# A nanobody against a GIY-YIG domain protein

The target is a GIY-YIG domain-containing protein from the Terrabacteria group, and the sequence may cover just one domain.

Target sequence: MNTVLHYVYIVRCVDDTLYTGYATDVARRVATHNAGKGARYTRARLPVELLASWEFATKNEALRIEYALKRWSRRQKLLLIETPTLITLLTAPQANEVE

Starting nanobody (VHH): EVQLVESGGGLVQPGGSLRLSCAASGRTDTVLQQAWFRQAPGQEREFVAGILIVFRIRLYADSVRGRFTNSRDNSKNTLYLQMNSLRAEDTAVYYCAALKRLVVDLSEIPGGVDYWGQGTLVTVSS

Structure prediction before any mutation:
């Protein structure tokens, strides 16, 4: 049985900015952030709060989604958090037209 | 309090093209998604194409993918549908729709539309 799963997550930083990341264990990764041992961006903006996460079967898919989400605006990320199923528009085999 | 007005329908031969427009007015700042639906005689309205405005993501029904292109001019609050390679089966009244929320699959929820236009007839005939 394959037990390794891959996640993309969004946290809110103390300054109300959003950070997108990848992990195989989101709770542990958030704890690493809050211990001051995470990314440079979040170390300057602690504490962070988990807002949402999404599970993927493969690392490649998760990293592709992480890359796409990092390019999204704050407004787009907030809309995604409110309607999490929007993520499926990024995972479809035939990508929708994105400008 | 959103009004939608479609235009551009007409009679065209198979293989031809038409461009539909949908001008939106009123409280358009509340609109998060727009779409085109169509209804042929004796059929239910069906999703054709849509756009998630903030995301600039364009969606298409499988039956029109590759032939129809939707786009939106945000400065004019106008949605367009470029229809190419038209077929007899594309004959329908085409409706513009607007939603105040985001819906991933409009083919499942035509009743989730908040505002409809009055429609514009497209006839594809030899």
């Amino acid at each position: 049985m394959n037990t390794v799963l891959h996640y993309v997550y969004i946290v809110r930083c103390v300054d109300d900015t959003l950070y997108t990341g990848y992990a195989t264990d989101v709770a542990r990764r958030v704890a690493t952030h809050n211990a001051g041992k995470g990314a440079r961006y979040t170390r300057a903006r602690l504490p962070v709060e988990l807002l949402a996460s999404w599970e993927f079967a493969t690392k490649n898919e998760a990293l592709r989604i992480e890359y796409a989400l990092k390019r999204w605006s704050r407004r787009q990320k907030l809309l995604l958090i409110e309607t999490p199923t929007l993520i499926t528009l990024l995972t479809a085999p035939q990508a929708n037209e994105v400008e | 309090e959103v009004q939608l007005v479609e235009s551009g329908g007409g009679l065209v031969q198979p293989g031809g093209s038409l461009r539909l427009s949908c001008a939106a007015s009123g409280r358009t700042d509340t609109v998060l998604q727009q779409a085109w639906f169509r209804q042929a005689p004796g059929q239910e309205r069906e999703f054709v194409a849509g756009i998630l405005i903030v995301f600039r993501i364009r969606l298409y029904a499988d039956s029109v993918r590759g032939r129809f292109t939707n786009s939106r001019d945000n400065s004019k609050n106008t949605l367009y549908l470029q229809m190419n390679s038209l077929r007899a089966e594309d004959t329908a009244v085409y409706y513009c729709a607007a939603l105040k929320r985001l819906v991933v699959d409009l083919s499942e929820i035509p009743g989730g539309v908040d505002y409809w236009g009055q429609g514009t007839l497209v006839t594809v005939s030899s």

The target's site combines a helical surface (Arg75, Gln76, Leu79, Thr85, Leu86, Thr88, Leu89) with loop residues, including Trp72, Thr83 and an acidic tail ending at Glu99. Numbering is sequential along each chain, with no antibody scheme applied.

All structures and binding effects here, however believable, are computed rather than measured. Each variant is built from and compared with the incumbent, the best design so far. Edited residues always belong to the binder, and their contact partners to the target.

## The helical surface

The first variant combines Val54Asp in CDR2 with Leu106Val in CDR3. Val54 lies against target Arg75 and Leu79 and has a backbone hydrogen bond with Gln76, while Leu106 has no lasting contact. The variant is predicted to bind more tightly and becomes the incumbent. Asp54 keeps those contacts and adds a salt bridge to Arg75, although binder Leu102 loosens from target Leu79 and Leu86. The charge pair may help, but it is not separated from the edit at 106, which still makes no steady contact.

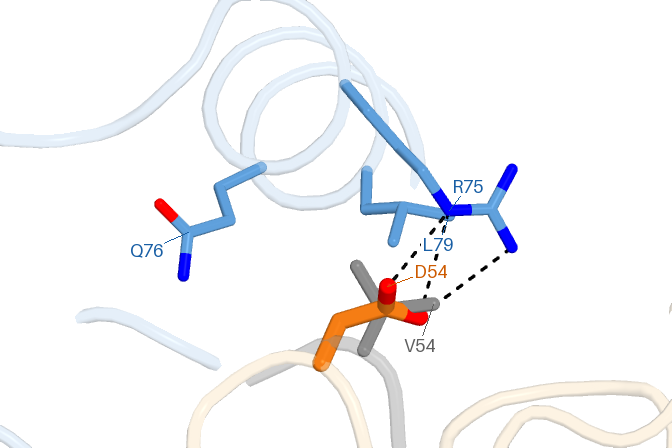
Val54Asp beside target Arg75, Gln76 and Leu79, with the old side chain in gray, the new one in orange and target residues in blue. The close-ups each come from a single predicted structure, whose polar contacts are dashed; only those that persist from model to model count as bonds in the text.

Leu52Val and Val104Gln come next. Leu52 in CDR2 rests on target Leu89, and Val104 in CDR3 sits against Thr85, Leu86 and Leu89. Predicted binding is greatly reduced, and no reliable placement emerges. Shortening one nonpolar side chain and making the other polar plausibly leaves the target's leucines poorly covered.

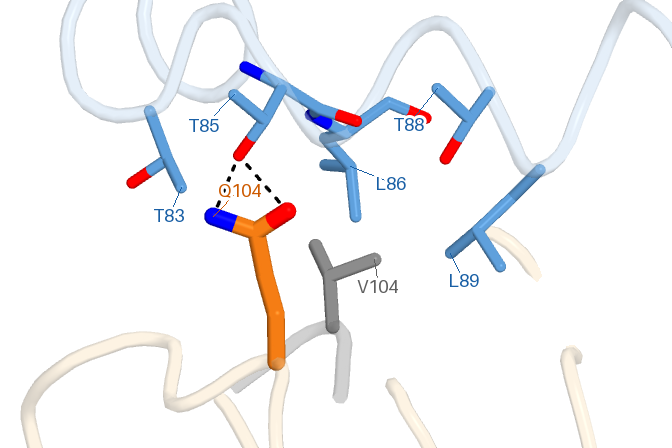
Val104Gln with target Thr83, Thr85, Leu86, Thr88 and Leu89.

Asp54Ser is paired with Ile57Lys, replacing the salt-bridge partner of target Arg75 and a CDR2 residue that leans on Leu89. The modelled interface deteriorates sharply, leaving the binder's position uncertain. Serine cannot pair charges, and lysine would bring a charge to a nonpolar surface, so either could contribute.

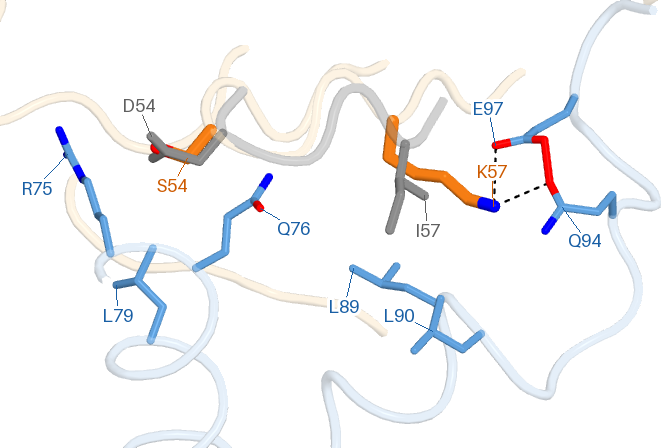
Ile57Lys and Asp54Ser with target Arg75, Gln76, Leu79, Leu89 and nearby residues.

Another variant carries Leu59Phe and Val104Ala. Leu59 in CDR2 only grazes target Leu89 and Ala95, whereas Val104 covers Thr85, Leu86 and Leu89. This is expected to be a weaker binder, and its placement is unresolved. Alanine may be too small to cover the patch, or the ring at 59 may fit poorly.

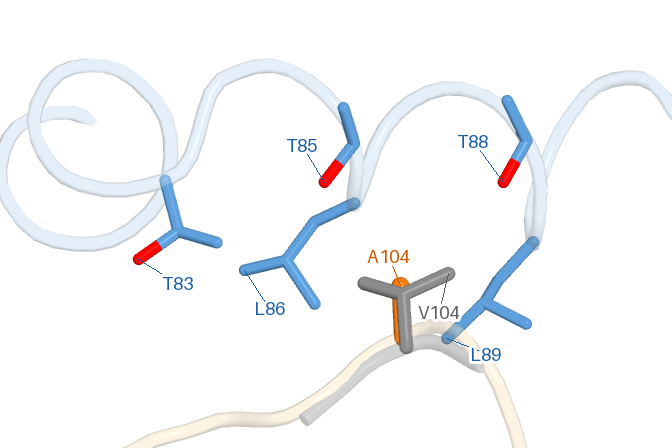
Val104Ala with target Thr83, Thr85, Leu86, Thr88 and Leu89.

Asp54Leu comes with Leu102Met. Asp54 pairs with target Arg75 and touches Gln76 and Leu79, while Leu102 in CDR3 brushes Leu79, Thr83 and Leu86. Predicted binding is essentially unchanged, and the incumbent stays. Leu54 still meets Arg75 and keeps the backbone bond with Gln76, and Met102 settles against Leu79. The salt bridge therefore appears dispensable, at least with methionine at 102, whose packing may compensate.

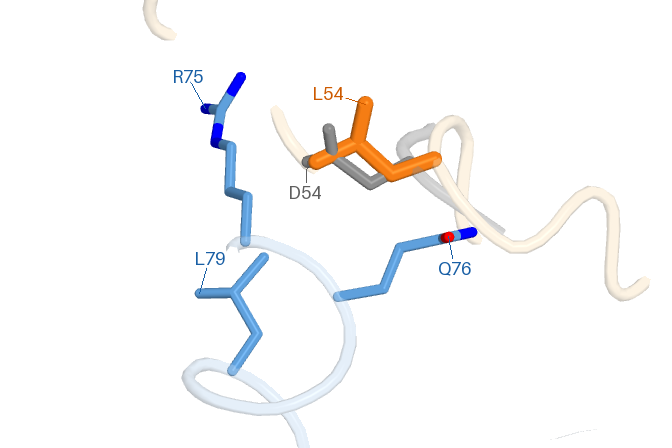
Asp54Leu with target Arg75, Gln76 and Leu79.

## The acidic tail

Ile51Tyr in CDR2 and Pro110Leu in CDR3 alter residues with no persistent target contact. The modelled interface improves, and both edits pass into the incumbent. Tyr51 reaches target Glu99, lying against it and forming a hydrogen bond, while Leu110 stays off the interface. A tyrosine hydroxyl suits a carboxylate, which makes this the likely gain, though an indirect effect of removing the proline remains possible.

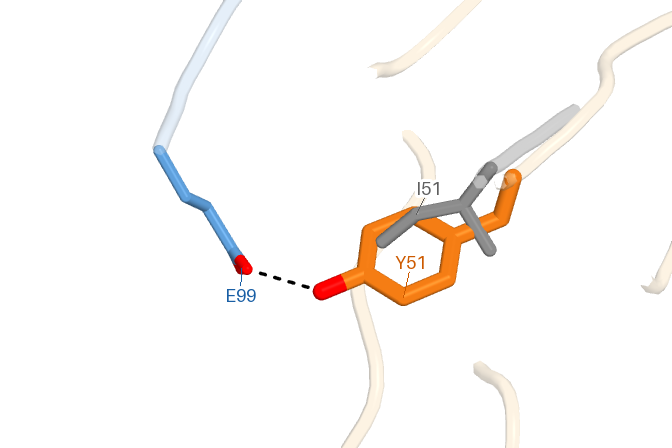
Ile51Tyr with target Glu99.

Arg56Gly and Arg58Leu follow, both in CDR2. Arg56 rests on target Glu99 and shares a backbone-to-backbone hydrogen bond with it. Arg58 bonds likewise to Glu97, touches both glutamates and forms a salt bridge with Glu99. The variant is expected to be a stronger binder and takes over as incumbent. Both backbone bonds survive and Leu58 lies against Glu97, but the salt bridge and these side chains' packing on Glu99 are gone. The tail seems to be held largely through its backbone, and glycine may let the loop fit it more easily.

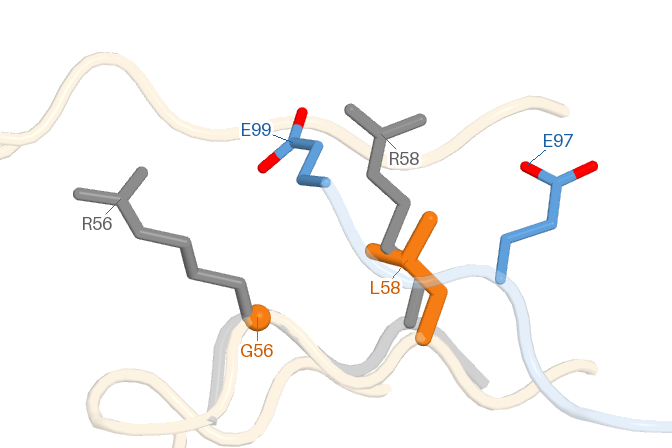
Arg58Leu and Arg56Gly with target Glu97 and Glu99.

## Where CDR2 and CDR3 meet the helices and tail

Phe55Leu is combined with Leu58Phe. Phe55 in CDR2 nestles among target Trp72, Gln76, Leu79 and Leu86, and Leu58 runs alongside Glu97. The variant is predicted to bind much more weakly, with no dependable docked structure. Leucine may fail to fill the space of a flat aromatic ring, although the added bulk at 58 could also be responsible.

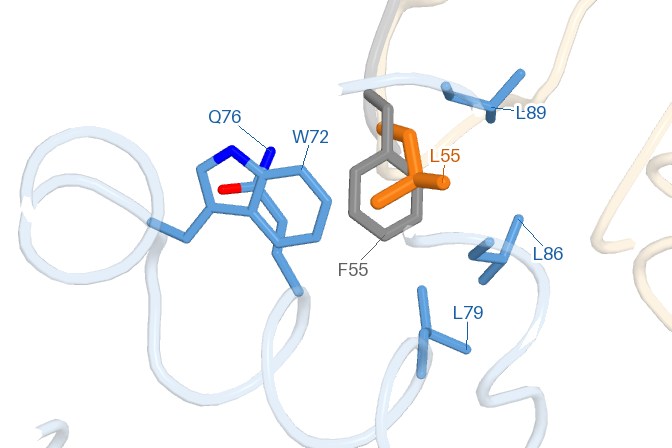
Phe55Leu with target Trp72, Gln76, Leu79, Leu86 and Leu89.

Tyr51His and Val104Ser change the hydrogen-bond partner of target Glu99 and the residue covering Thr85, Leu86 and Leu89. Predicted binding is reduced. His51 retains a hydrogen bond to Glu99 but no longer packs against it. Ser104 bonds to the backbone of Thr85 and still touches both leucines. The new polar bond probably does not make up for smaller side chains offering less contact surface.

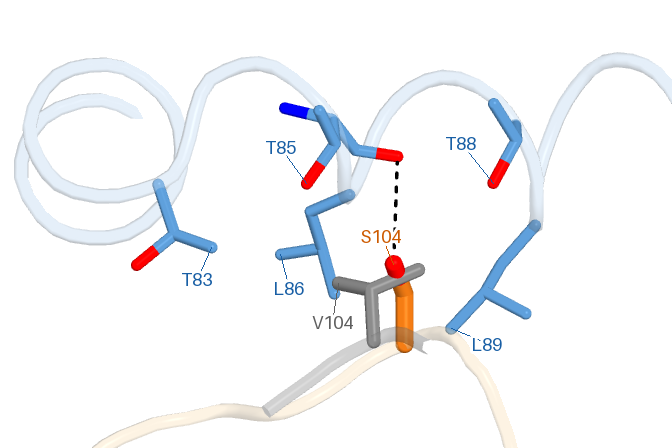
Val104Ser with target Thr83, Thr85, Leu86, Thr88 and Leu89.

Next are Gly56Lys and Leu59Ala. Gly56 binds the backbone of target Glu99, and in this incumbent Leu59 rests on Leu89 and Asn96. The modelled interface deteriorates. Lys56 keeps the backbone bond without gaining a salt bridge, and Ala59 loses touch with the target. Binder Leu52 and Phe55 pick up target Leu89 and binder Leu102 meets target Leu79, while binder Val104 leaves target Thr85 and Leu89. Losing glycine's flexibility may be the cost, with the truncation at 59 possibly adding to it.

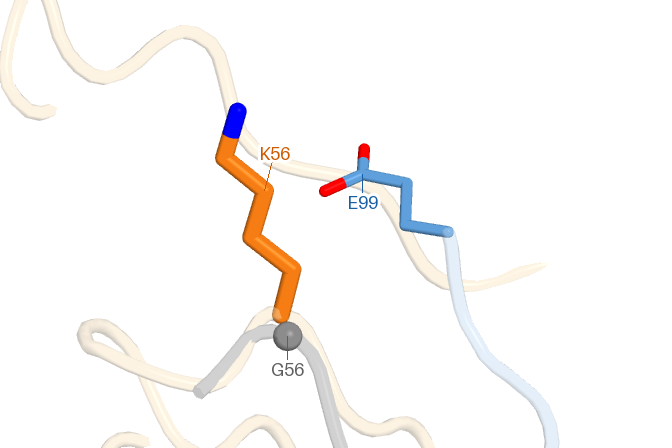
Gly56Lys with target Glu99.

Asp54Tyr and Phe55Tyr edit neighbors, one paired with target Arg75 and the other seated among Trp72, Gln76, Leu79 and Leu86. This is expected to be a far weaker binder, and no trustworthy arrangement is found. A ring at 54 may crowd the helix, and a hydroxyl at 55 may be hard to bury in mostly nonpolar surroundings.

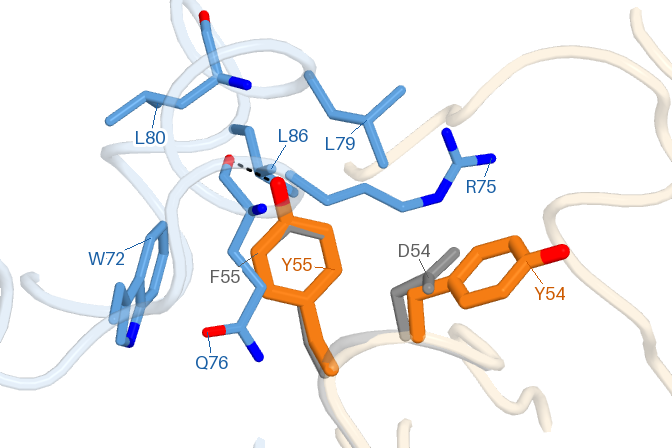
Phe55Tyr and Asp54Tyr with target Trp72, Arg75, Gln76, Leu79, Leu80 and Leu86.

Phe55Ser with Val104Ser replaces both the ring beside target Trp72 and Leu79 and the valine on Thr85, Leu86 and Leu89. Predicted binding is severely reduced, and the binder has no settled position. Ser104 cost less when paired with His51, which suggests that losing the Phe55 ring accounts for much of the drop.

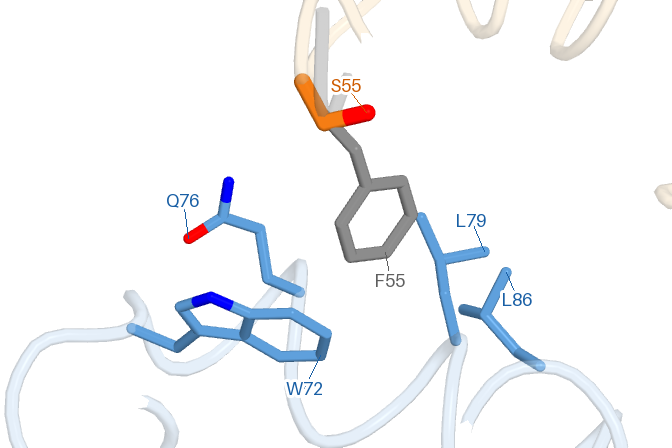
Phe55Ser, overlaid on the incumbent's pose, with target Trp72, Gln76, Leu79 and Leu86.

Leu102Trp and Val104His both lie in CDR3. Leu102 skims target Leu79, Thr83 and Leu86, and Val104 packs against Thr85, Leu86 and Leu89. The modelled interface deteriorates greatly. Trp102 spreads over Thr85, Leu86, Thr88 and Leu89, while His104 makes no stable contact. Binder Phe55 loses target Leu79 and, like binder Leu52, gains target Leu89. The indole apparently takes over the valine's patch and disturbs nearby packing, so broad contact by one residue need not help the whole.

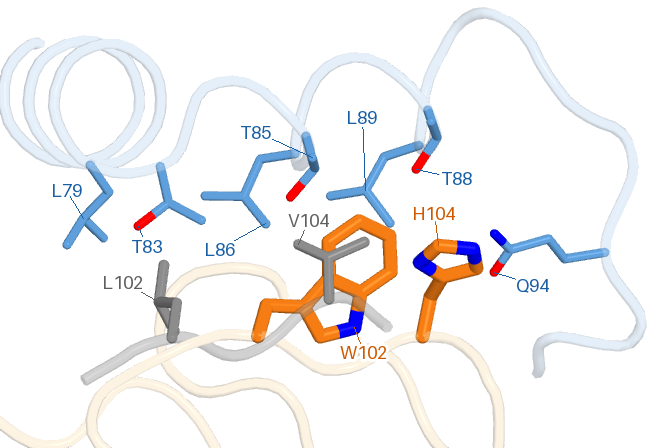
Leu102Trp and Val104His with target Leu79, Thr85, Leu86, Thr88, Leu89 and nearby residues.

Phe55Lys is joined by Val104Tyr. Phe55 sits by target Trp72, Gln76 and Leu79, Val104 by Thr85 and Leu89, and both touch Leu86. The variant is predicted to bind far more weakly and yields no credible pose. Burying a lysine among nonpolar residues is likely to be costly, and tyrosine may be too large for the valine's place.

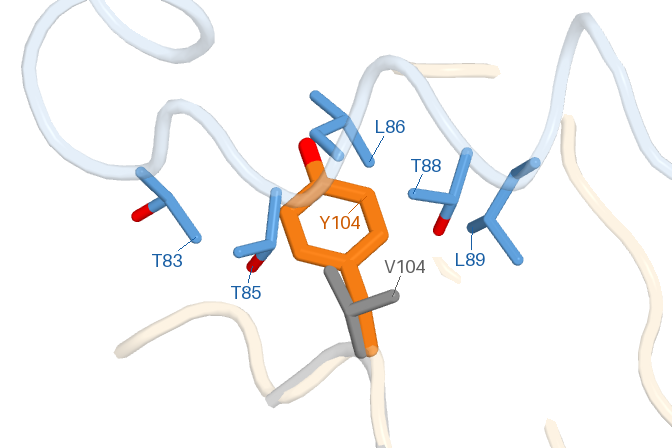
Val104Tyr, overlaid on the incumbent's pose, with target Thr83, Thr85, Leu86, Thr88 and Leu89.

## CDR2 along Leu89 and the tail

Gly56Arg restores the starting residue at the backbone link to target Glu99, and Leu59Met alters the side chain on Leu89 and Asn96. A weaker binder is expected. Arg56 keeps the backbone bond but forms no salt bridge, Met59 only brushes Asn96, and binder Leu52 gains contact with target Leu89. As with lysine, a long basic side chain at 56 seems to offer nothing over glycine, though position 59 again changes too.

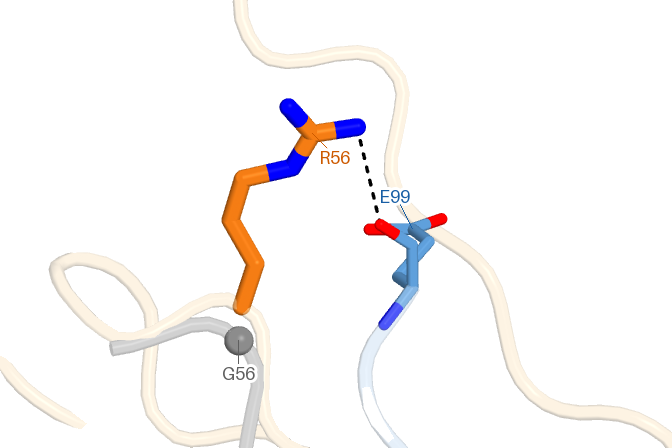
Gly56Arg with target Glu99.

Ile57Val and Leu59Gln change two residues resting on target Leu89, with Leu59 also meeting Asn96. Predicted binding stays about level, and the incumbent is retained. Val57 touches both Leu89 and Asn96, while Gln59 only grazes Asn96. Binder Leu52, Phe55 and Leu102 gain the same contacts as in the Gly56Lys variant, and binder Val104 again leaves target Thr85 and Leu89. Since these shifts and the loss of Leu59 are tolerated here, position 56 becomes the likelier cause of the setbacks with Lys56 and Arg56, although Val57 may be compensating.

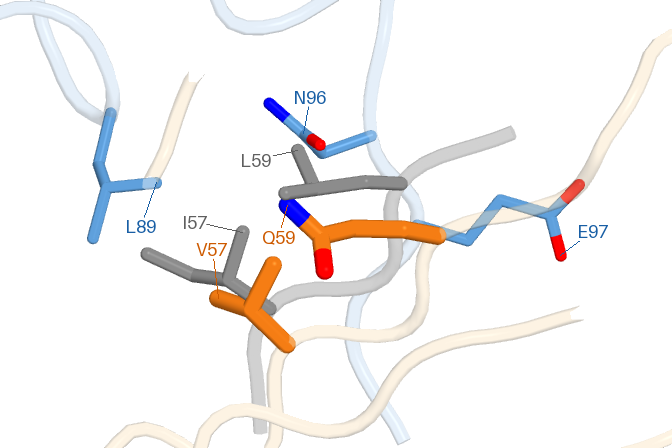
Ile57Val and Leu59Gln with target Leu89, Asn96 and Glu97.

## The resulting complex

The best design carries Ile51Tyr, Val54Asp, Arg56Gly, Arg58Leu, Leu106Val and Pro110Leu. It is predicted to bind much more tightly than the start, with moderate confidence in the modelled interface. Among unedited binder residues, Leu32 in CDR1 touches target Leu79, and framework Arg72 has a backbone hydrogen bond with target Glu99.

Final sequence: EVQLVESGGGLVQPGGSLRLSCAASGRTDTVLQQAWFRQAPGQEREFVAGYLIDFGILLYADSVRGRFTNSRDNSKNTLYLQMNSLRAEDTAVYYCAALKRLVVDVSEILGGVDYWGQGTLVTVSS

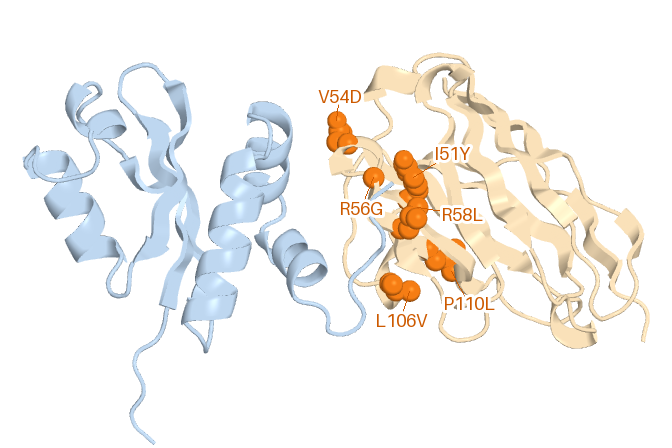
The whole final complex, with the target in pale blue, the binder in pale orange and side chains that differ from the start as orange spheres.

## What the target wants from a binder

On the helical surface, the predictions favor close nonpolar packing: phenylalanine at binder position 55 against target Trp72, Leu79 and Leu86, a compact valine at 104, and isoleucine or valine at 57 against target Leu89. Aspartate at binder position 54 complements target Arg75, though leucine is tolerated alongside Met102.

Along the tail, they favor backbone pairing with target Glu97 and Glu99, using leucine at binder position 58 and glycine at 56, with tyrosine at 51 reaching Glu99. Positive charge at 56 and 58 appears unnecessary despite the acidic partners.

The edits to avoid are replacements of binder Phe55 or Val104, a charge at 57 and long basic residues at 56, as every variant containing one is predicted to bind more weakly. Because all edits come in pairs, these single-position preferences remain inferences.